The target is a DUF2764 family protein from Bacillota bacterium.

Target sequence: MRNYFYTVAALETVRLGEKAPISEEKFLQFAEDTMDAKDYQVLLKSRWGLTEPTGSPFADRILSWEKELRLELAKARILKLDFDRAPVLPDSDGNYSLQEQVRAVMALDSPLDAERFLDNLRWSFLENMGACHFFDLEALVVYYLKLQLALRQEKFREELGRESFEKAYAAVSENFNMTTL

Starting nanobody, numbered sequentially along the chain: QVKLEESGGGSVQTGGSLRLTCAASGRISGIRAMGWFRQAPGKEREFVSGINLEEGNAGYADSVKGRFTISRDNAKNTVDLQMNSLKPEDTAIYYCAARPPGSLGSGGDGLGYWGQGTQVTVSS

The predicted pose of the binder on its target:
């Protein structure tokens, strides 16, 4: 198992809701310079929203979990928007923990608050997945996915600062494809 | 400059225990992690264990999980490696390592700080 002590030790802690400590471009260049090439390819594929195999069962499990989250969100949105046109849903042994979280987010009045809730959920999942990974590839996968969340929230803050509140709110409210597909 | 000094090495029989200590001195502010590596004769240096000095989270190589415990004392700027259930395969020179502050994004090998090493010998 490849050890990445010096790669991990050089990285500043990412904190959700705070300015990201490094740009995506600088992080990826540093990772390319310090990681084994196969492991770097796994890292590159570890992106929210992708469903292609990464080459790591660990990263694949995280991305599969997020795919399940998006499916449960889509089901909930269909039911909320149009009962008369809702598809007949098959009986399933769906992920009941995610169903509870989706109900909580669907009760929020603000689309921005809903996006923050979902990023906190992703963050909490990453914390659990990475609990025993500190100086390995899995630690870097978790770091990169955390960095993506921090950069995403930074972009939201910048967009609100550039646009009037009414324009930013209207754009988000009219597009229920949150996180988002 | 950061200086790392290892202590606690020695010889034990299989099943024995040793405790290694690494003391950091010098310009140590901003060091976020410290760890242990080992090198047996004719082999490459390998990671043993590391600890995040701010959060306290620790990682271990698979070969030592459940047998070794890393801990920190931020007041003394020391990191200890408690080594239990020692095996002949654990025989090596053990090196303390630390990552210097502020070197991210410089594009090259970030030079880590290393101690001079301490010998651990586990006899059958």
């Amino acid at each position: 198992m490849r050890n990445y002590f010096y790669t991990v030790a050089a990285l500043e802690t990412v904190r959700l809701g705070e300015k990201a400590p490094i740009s995506e471009e600088k992080f990826l260049q540093f990772a390319e310079d310090t990681m084994d090439a196969k492991d770097y390819q796994v890292l590159l594929k570890s992106r929210w929203g992708l469903t292609e195999p990464t080459g790591s069962p660990f990263a694949d499990r995280i991305l599969s979990w997020e795919k399940e989250l998006r499916l449960e969100l889509a089901k909930a949105r269909i039911l909320k928007l149009d009962f008369d046109r809702a598809p007949v849903l098959p009986d399933s042994d769906g992920n009941y923990s995610l169903q509870e979280q989706v109900r909580a987010v669907m009760a929020l009045d603000s689309p921005l608050d809903a996006e923050r809730f979902l990023d906190n959920l992703r963050w909490s999942f990453l914390e659990n997945m990475g609990a025993c990974h500190f100086f390995d590839l899995e630690a870097l996968v978790v770091y990169y996915l955390k960095l993506q969340l921090a950069l995403r929230q930074e972009k939201f803050r910048e967009e609100l600062g550039r646009e009037s509140f009414e324009k930013a709110y209207a754009a988000v409210s009219e597009n229920f494809n949150m996180t988002t597909l | 400059q950061v200086k790392l000094e290892e202590s606690g090495g020695g010889s034990v029989q299989t099943g024995g225990s040793l405790r290694l200590t690494c003391a950091a001195s010098g310009r140590i502010s901003g060091i976020r992690a410290m760890g242990w590596f080992r090198q047996a004769p004719g082999k490459e240096r390998e990671f043993v264990s590391g600890i995040n000095l701010e959060e306290g989270n620790a990682g271990y190589a698979d070969s030592v999980k459940g047998r070794f415990t890393i801990s920190r004392d931020n007041a003394k700027n020391t990191v200890d490696l408690q080594m239990n259930s020692l095996k002949p395969e654990d025989t090596a020179i053990y090196y303390c390592a630390a990552r210097p502050p502020g070197s991210l994004g410089s594009g090259g090998d970030g030079l880590g700080y290393w101690g001079q090493g301490t010998q651990v010998t586990v006899s059958s």

Every structure and every effect on binding described here was predicted by computer, not measured.

The first design, N52F/P100S, was a far better predicted binder than the starting nanobody. In CDR2, Asn52 had only grazed the target's Phe135, whereas Phe52 lay against Val8, Phe134 and Phe135. An aromatic ring suits such a greasy patch better than a polar amide does. Ser100 in CDR3 made only light contact with target Ala9 and Ala10, and the binder's Arg32 and Ala33 stopped packing against Glu12 and Ala9, respectively. Phe52 was the likelier source of the gain, though it was not tested alone. This design became the baseline.

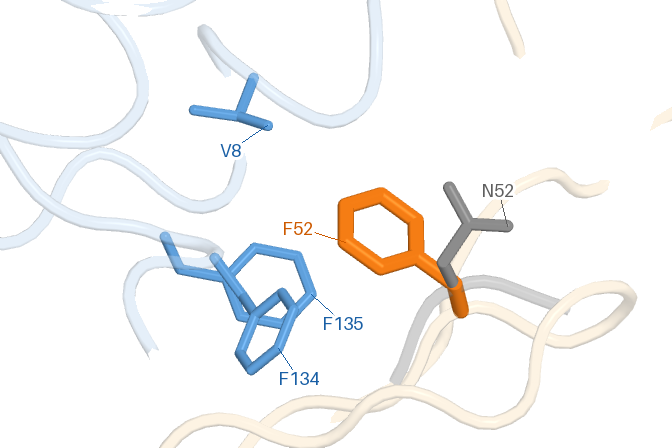
N52F beside target Val8, Phe134 and Phe135, with the old side chain in gray, the new one in orange and the target's residues in blue. Throughout, dashed lines are the polar contacts of just the one model drawn; the description keeps to bonds found in a majority of the models.

G50S/A97W was predicted to be severely damaging and was dropped. In the baseline, Gly50 brushed target Phe5 and Phe135, and Ala97 brushed Phe5 and Tyr6. The variant could not be placed reliably on the target, so its contacts were unknown. Small residues may be needed here to leave room for the target's rings, which tryptophan in particular could crowd.

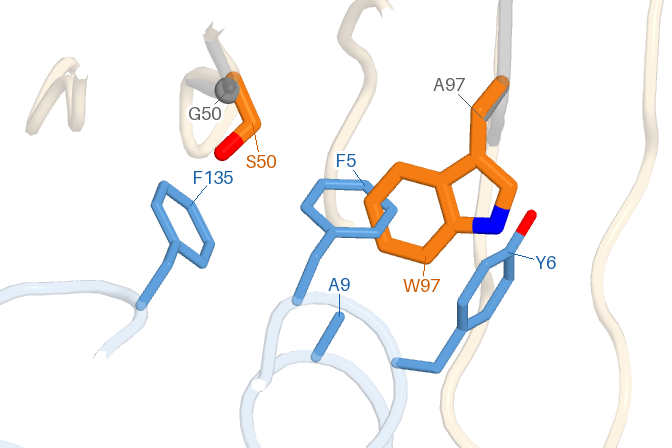
A97W and G50S laid onto the baseline pose, near target Phe5, Tyr6, Ala9 and Phe135.

F52Y/G59L/G112A came out far behind in the prediction, with no dependable binding pose. Tyr52 added a hydroxyl to the ring that had rested against target Val8, Phe134 and Phe135. Leu59 put bulk where glycine had skimmed the same two phenylalanines, while Gly112 had made no lasting contact. Burying a polar group or crowding the aromatic patch could each explain the loss.

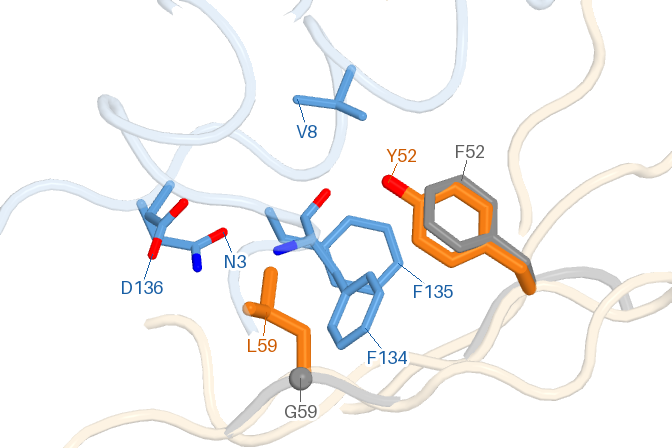
F52Y and G59L laid onto the baseline pose, near target Asn3, Val8, Phe134, Phe135 and Asp136.

L104E/G107T was predicted to be tolerated, and the baseline stayed. Leu104 in CDR3 had nestled against target Ala10, Ile22 and Phe30, but the charged Glu104 only grazed Pro21. Thr107 reached Phe30, where glycine had made no steady contact, and the framework's Phe37 lost target Tyr6. Either the threonine compensated, or the leucine mattered less than its contacts suggested.

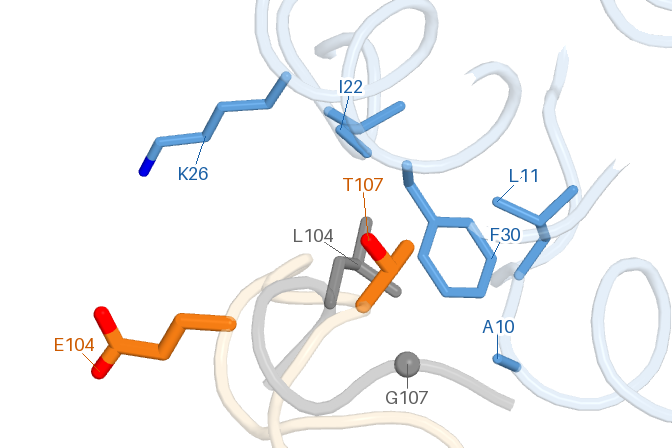
L104E and G107T, with the old binder laid onto the new pose, near target Ala10, Leu11, Ile22, Lys26 and Phe30.

M34F/G35D/G50S made a much poorer predicted binder, for which no reliable complex emerged. All three original residues had lightly touched target Phe5, and Gly50 had also touched Phe135. Asp35 would bring a charge close to a nonpolar ring, which is usually costly. Ser50 had now appeared in two large losses, although never on its own.

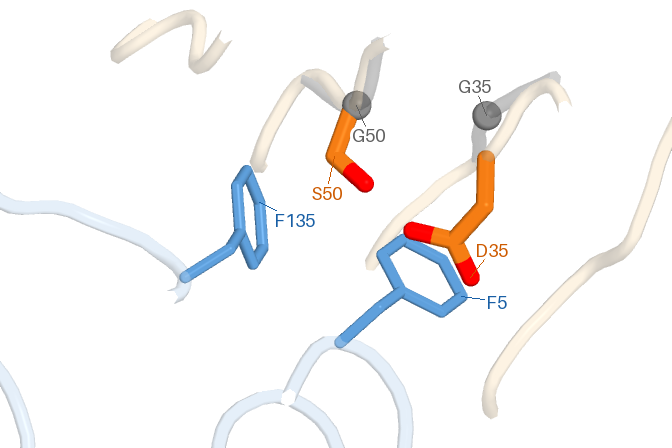
G50S and G35D laid onto the baseline pose, near target Phe5 and Phe135.

R32S/G50I/A98M also fell far behind in the prediction, and its pose was uncertain. Arg32 in CDR1 had donated hydrogen bonds to the target's Leu11 backbone and to Thr13, which a short serine might not reach. Ala98 had made no steady contact. Ile50 introduced a branched side chain beside target Phe5 and Phe135, so if position 50 was at fault, size was a likelier problem than polarity.

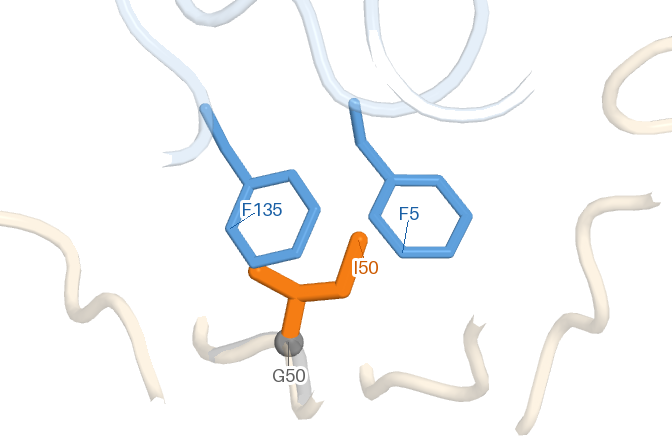
G50I laid onto the baseline pose, near target Phe5 and Phe135.

G35A/G59P/R99W was predicted to be strongly damaging. Yet each new residue made nonpolar contacts: Ala35 with target Phe5, Pro59 with Phe5 and Phe135, and Trp99 with Phe5, Tyr6, Ala9 and Ala10. Arg99 had already covered the last three, and had also hydrogen-bonded to the Tyr6 backbone. That bond went and the binder shifted, with its framework Phe37 losing Phe5 and Tyr6 and its Phe47 losing Phe135. The added bulk seemed to have pushed the target out of its seat against the framework.

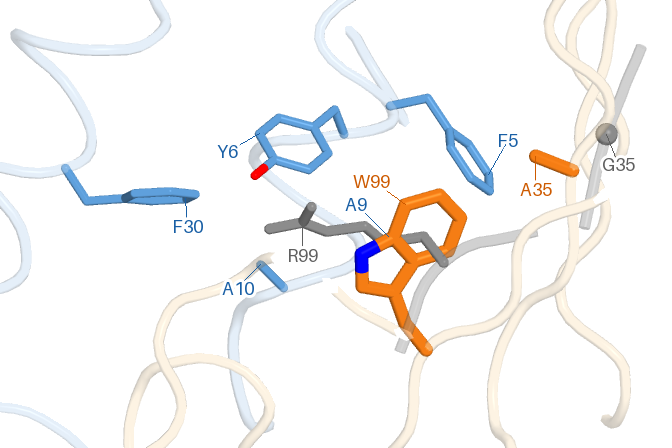
R99W and G35A near target Phe5, Tyr6, Ala9, Ala10 and Phe30.

A58M/G59T/S100G was a poorer predicted binder, though by a smaller margin. Thr59 hydrogen-bonded to target Asn3 and leaned on Phe5 and Phe135. Met58 grazed Phe135 where alanine had grazed Phe134, and Gly100 kept serine's light contacts with Ala9 and Ala10. The pose moved again. The binder's Phe52 gained Phe5 and Ala9 and its Asn57 gained Phe135, but its Ala33 and Phe47 lost Phe135 and its Phe37 lost Phe5. The new CDR2 contacts apparently did not repay that disruption.

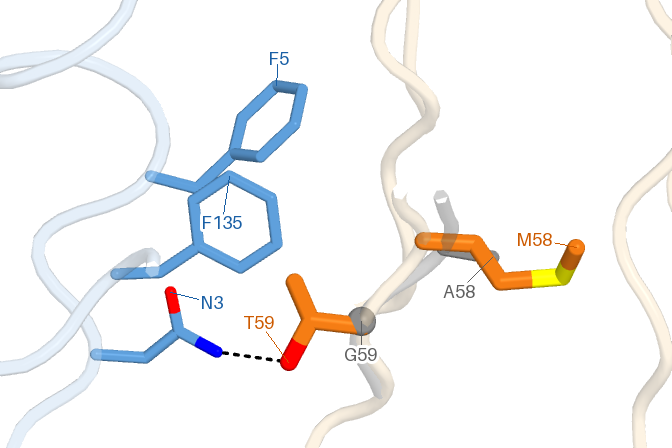
G59T and A58M, with the old binder laid onto the new pose, near target Asn3, Phe5 and Phe135.

With A33I/G107S, the design came out far behind in the prediction. Ile33 in CDR1 kept alanine's contacts with target Phe5 and Phe135 and added Val8 and Ala9. Ser107, like the glycine before it, made no steady contact. The contacts alone did not explain the loss. Since threonine at 107 had appeared in a tolerated design, an overly tight fit at 33 was the more plausible cause.

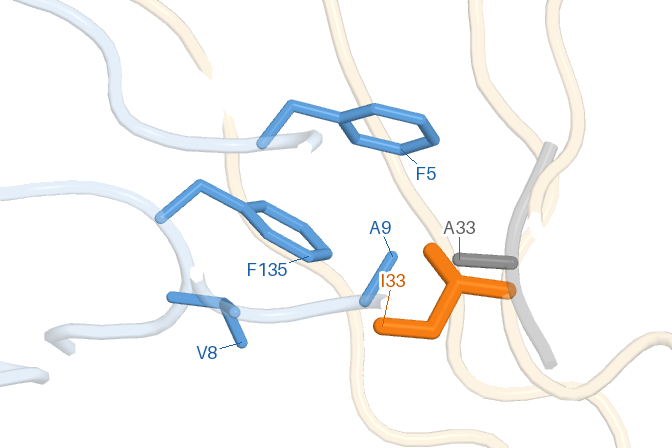
A33I near target Phe5, Val8, Ala9 and Phe135.

R32Y/G108S was a far poorer predicted binder and gave no trustworthy pose. Tyr32 replaced the flexible arginine that had bonded to the target's Leu11 backbone and Thr13, while Gly108 had only brushed target Thr34. A stiff ring may fit badly against that stretch of the target, although serine could also have altered the shape of CDR3.

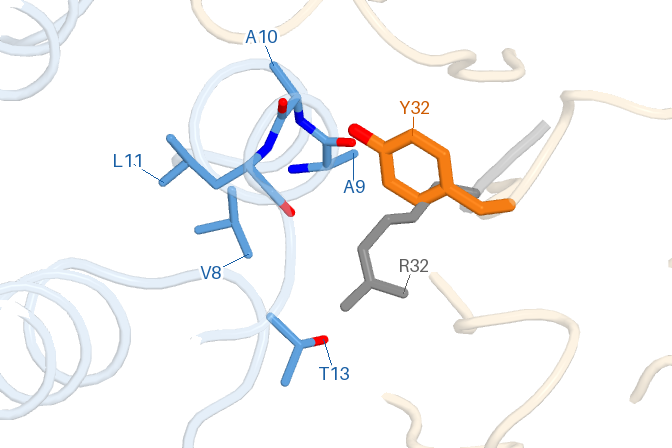
R32Y laid onto the baseline pose, near target Val8, Ala9, Ala10, Leu11 and Thr13.

G50Y/F52I/R99L was predicted to be very damaging, and the binder could not be positioned with confidence. Tyr50 put a large ring in the narrow space by target Phe5 and Phe135. Ile52 removed the aromatic partner of Val8, Phe134 and Phe135, and Leu99 could not make arginine's side-chain bond to the Tyr6 backbone. The effects could not be separated, but every design that replaced Gly50 had fared badly.

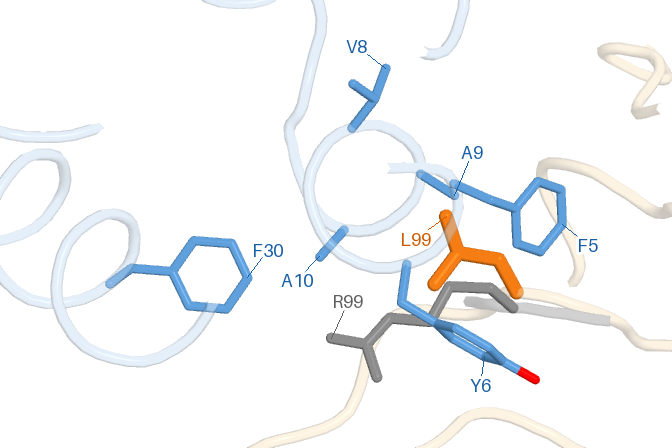
R99L laid onto the baseline pose, near target Phe5, Tyr6, Val8, Ala9, Ala10 and Phe30.

R32N/R99V/G108E came out far ahead in the prediction. Asn32 traded arginine's bonds to target Leu11 and Thr13 for one to the Ala9 backbone. Val99 gave up the bond to the Tyr6 backbone but kept the packing against Tyr6, Ala9 and Ala10 and added Phe5. Glu108 made no steady contact.

Elsewhere in CDR3, Pro101 settled against target Ala10, and the backbones of Gly102 and Gly105 hydrogen-bonded to the Ala10 backbone and to Lys26, respectively. The framework's Phe37 and Trp114 both let go of target Tyr6. Replacing two long arginines with compact residues may have let the loops close onto the target's helix, though no single substitution could be credited. Both arginines had proved dispensable, and this design became the baseline.

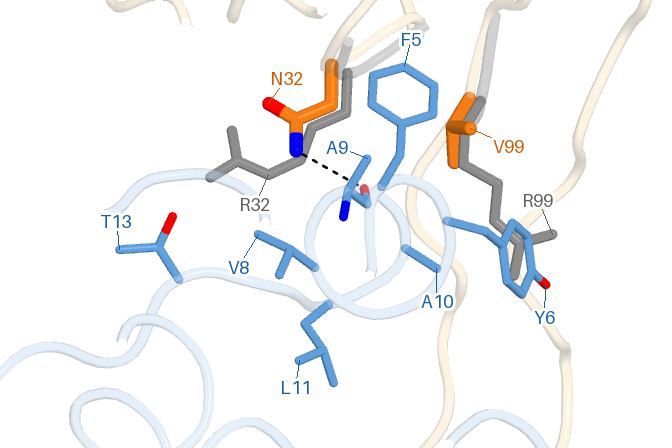
R99V and R32N near target Phe5, Tyr6, Val8, Ala9, Ala10, Leu11 and Thr13.

A33W/A97Y/G102I was a much poorer predicted binder than the new baseline and had no reliable pose. It placed large rings where Ala33 had met target Phe5 and Phe135 and where Ala97 had grazed Phe5. Isoleucine might also have distorted the turn that let Gly102 bond to target Ala10. The result agreed with the earlier losses in designs that enlarged positions 33 and 97.

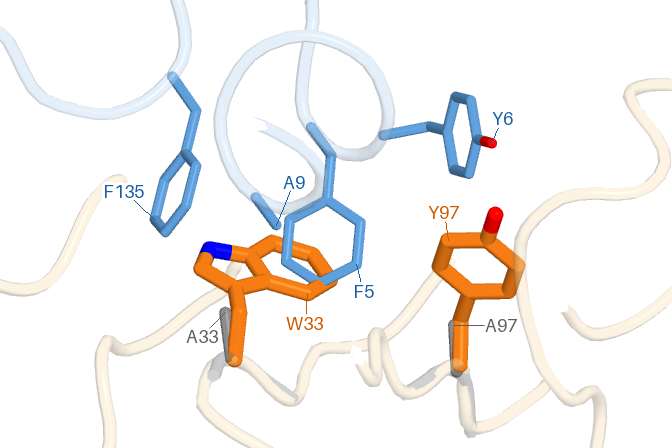
A33W and A97Y laid onto the baseline pose, near target Phe5, Tyr6, Ala9 and Phe135.

S103V/L104Q/G112L came out level in the prediction and was not carried forward. Val103 skimmed target Glu12 as serine had. Gln104 lay against Pro21 and Ile22, where leucine had met Ile22 and Phe30. Leu112 turned a light touch on target Tyr6 into real packing, while the binder's Gly105 lost its bond to Lys26. This part of CDR3 appeared more forgiving than the surface around target Phe5.

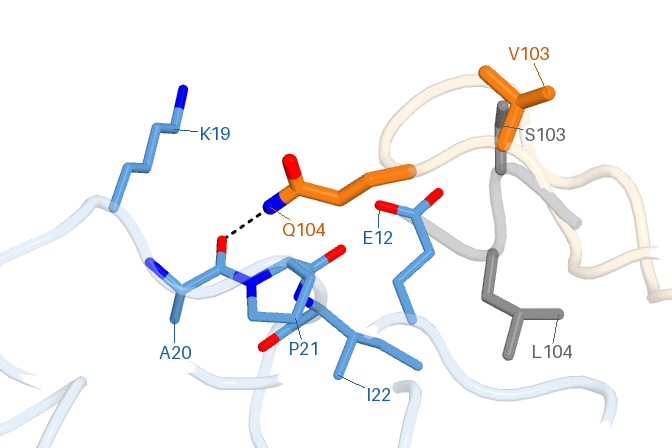
L104Q and S103V, with the old binder laid onto the new pose, near target Glu12, Lys19, Ala20, Pro21 and Ile22.

F52Y/L104Y/S106V was predicted to be damaging. Tyr52 kept target Phe135 but lost Val8 and Phe134, and the binder's Phe47 lost Phe135. Tyr104 spread across target Leu11, Ile22, Lys26 and Phe30 and hydrogen-bonded to Glu12, while Val106 lost serine's faint contact with Lys26. The binder's Pro101 moved from Ala10 to Glu12, its Gly105 lost the bond to Lys26, and its Asp62 reached Met1. Both designs carrying Tyr52 had fallen behind, suggesting that the hydroxyl disturbed the aromatic patch, though it was never isolated.

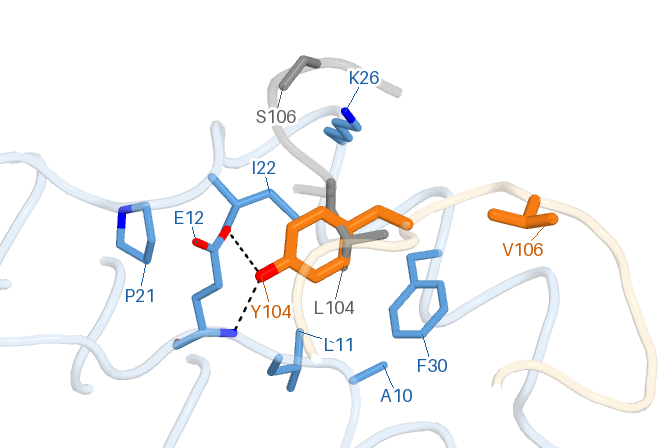
L104Y and S106V near target Ala10, Leu11, Glu12, Pro21, Ile22, Lys26 and Phe30.

S103V/L104Q was predicted to be tolerated, leaving the baseline in place. This time neither Val103 nor Gln104 held a steady contact, so leucine's packing against target Ile22 and Phe30 was gone. The binder's Pro101 also lost Ala10, and its Gly105 lost Lys26. These contacts therefore seemed dispensable, and the similar outcome with and without G112L implied that Leu112 had added little.

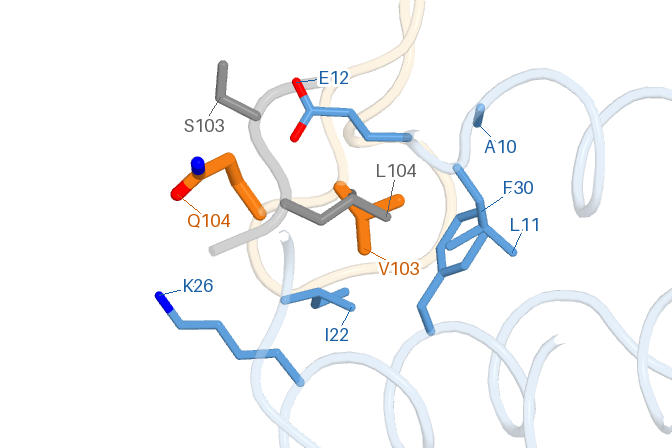
L104Q and S103V near target Ala10, Leu11, Glu12, Ile22, Lys26 and Phe30.

The best design overall carried R32N/N52F/R99V/P100S/G108E. It was a far better predicted binder than the starting nanobody, and its interface was modelled with confidence.

Final sequence: QVKLEESGGGSVQTGGSLRLTCAASGRISGINAMGWFRQAPGKEREFVSGIFLEEGNAGYADSVKGRFTISRDNAKNTVDLQMNSLKPEDTAIYYCAAVSPGSLGSGEDGLGYWGQGTQVTVSS

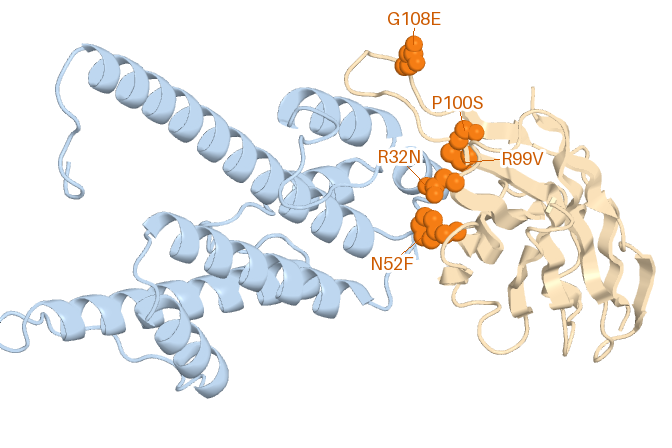
The whole final complex, with the target in pale blue, the binder in pale orange and the side chains that differ from the start as orange spheres.

The predictions favored a close, largely nonpolar fit around the target's helix from Phe5 to Ala10 and its loop residues Phe134 and Phe135. On the binder, that meant phenylalanine at 52, the framework's Phe37 and Phe47 against target Phe5, a small Ala33, and a compact hydrophobic residue such as valine at 99. Hydrogen bonds lined this core, running from Asn32 to the target's Ala9 backbone and from the backbones of Gly102 and Gly110 to Ala10 and Tyr6. Position 104, near target Ile22 and Phe30, accepted polar residues as well as leucine.

The predictions disfavored designs that enlarged the binder's Ala33, Gly35, Gly50, Gly59 or Ala97, added a hydroxyl to Phe52, or shifted the target's rings off the framework. Because substitutions always came in groups, these were patterns rather than proven single effects. Across them, extra contacts were a poor guide, and the favored designs left room for target Phe5 and Phe135.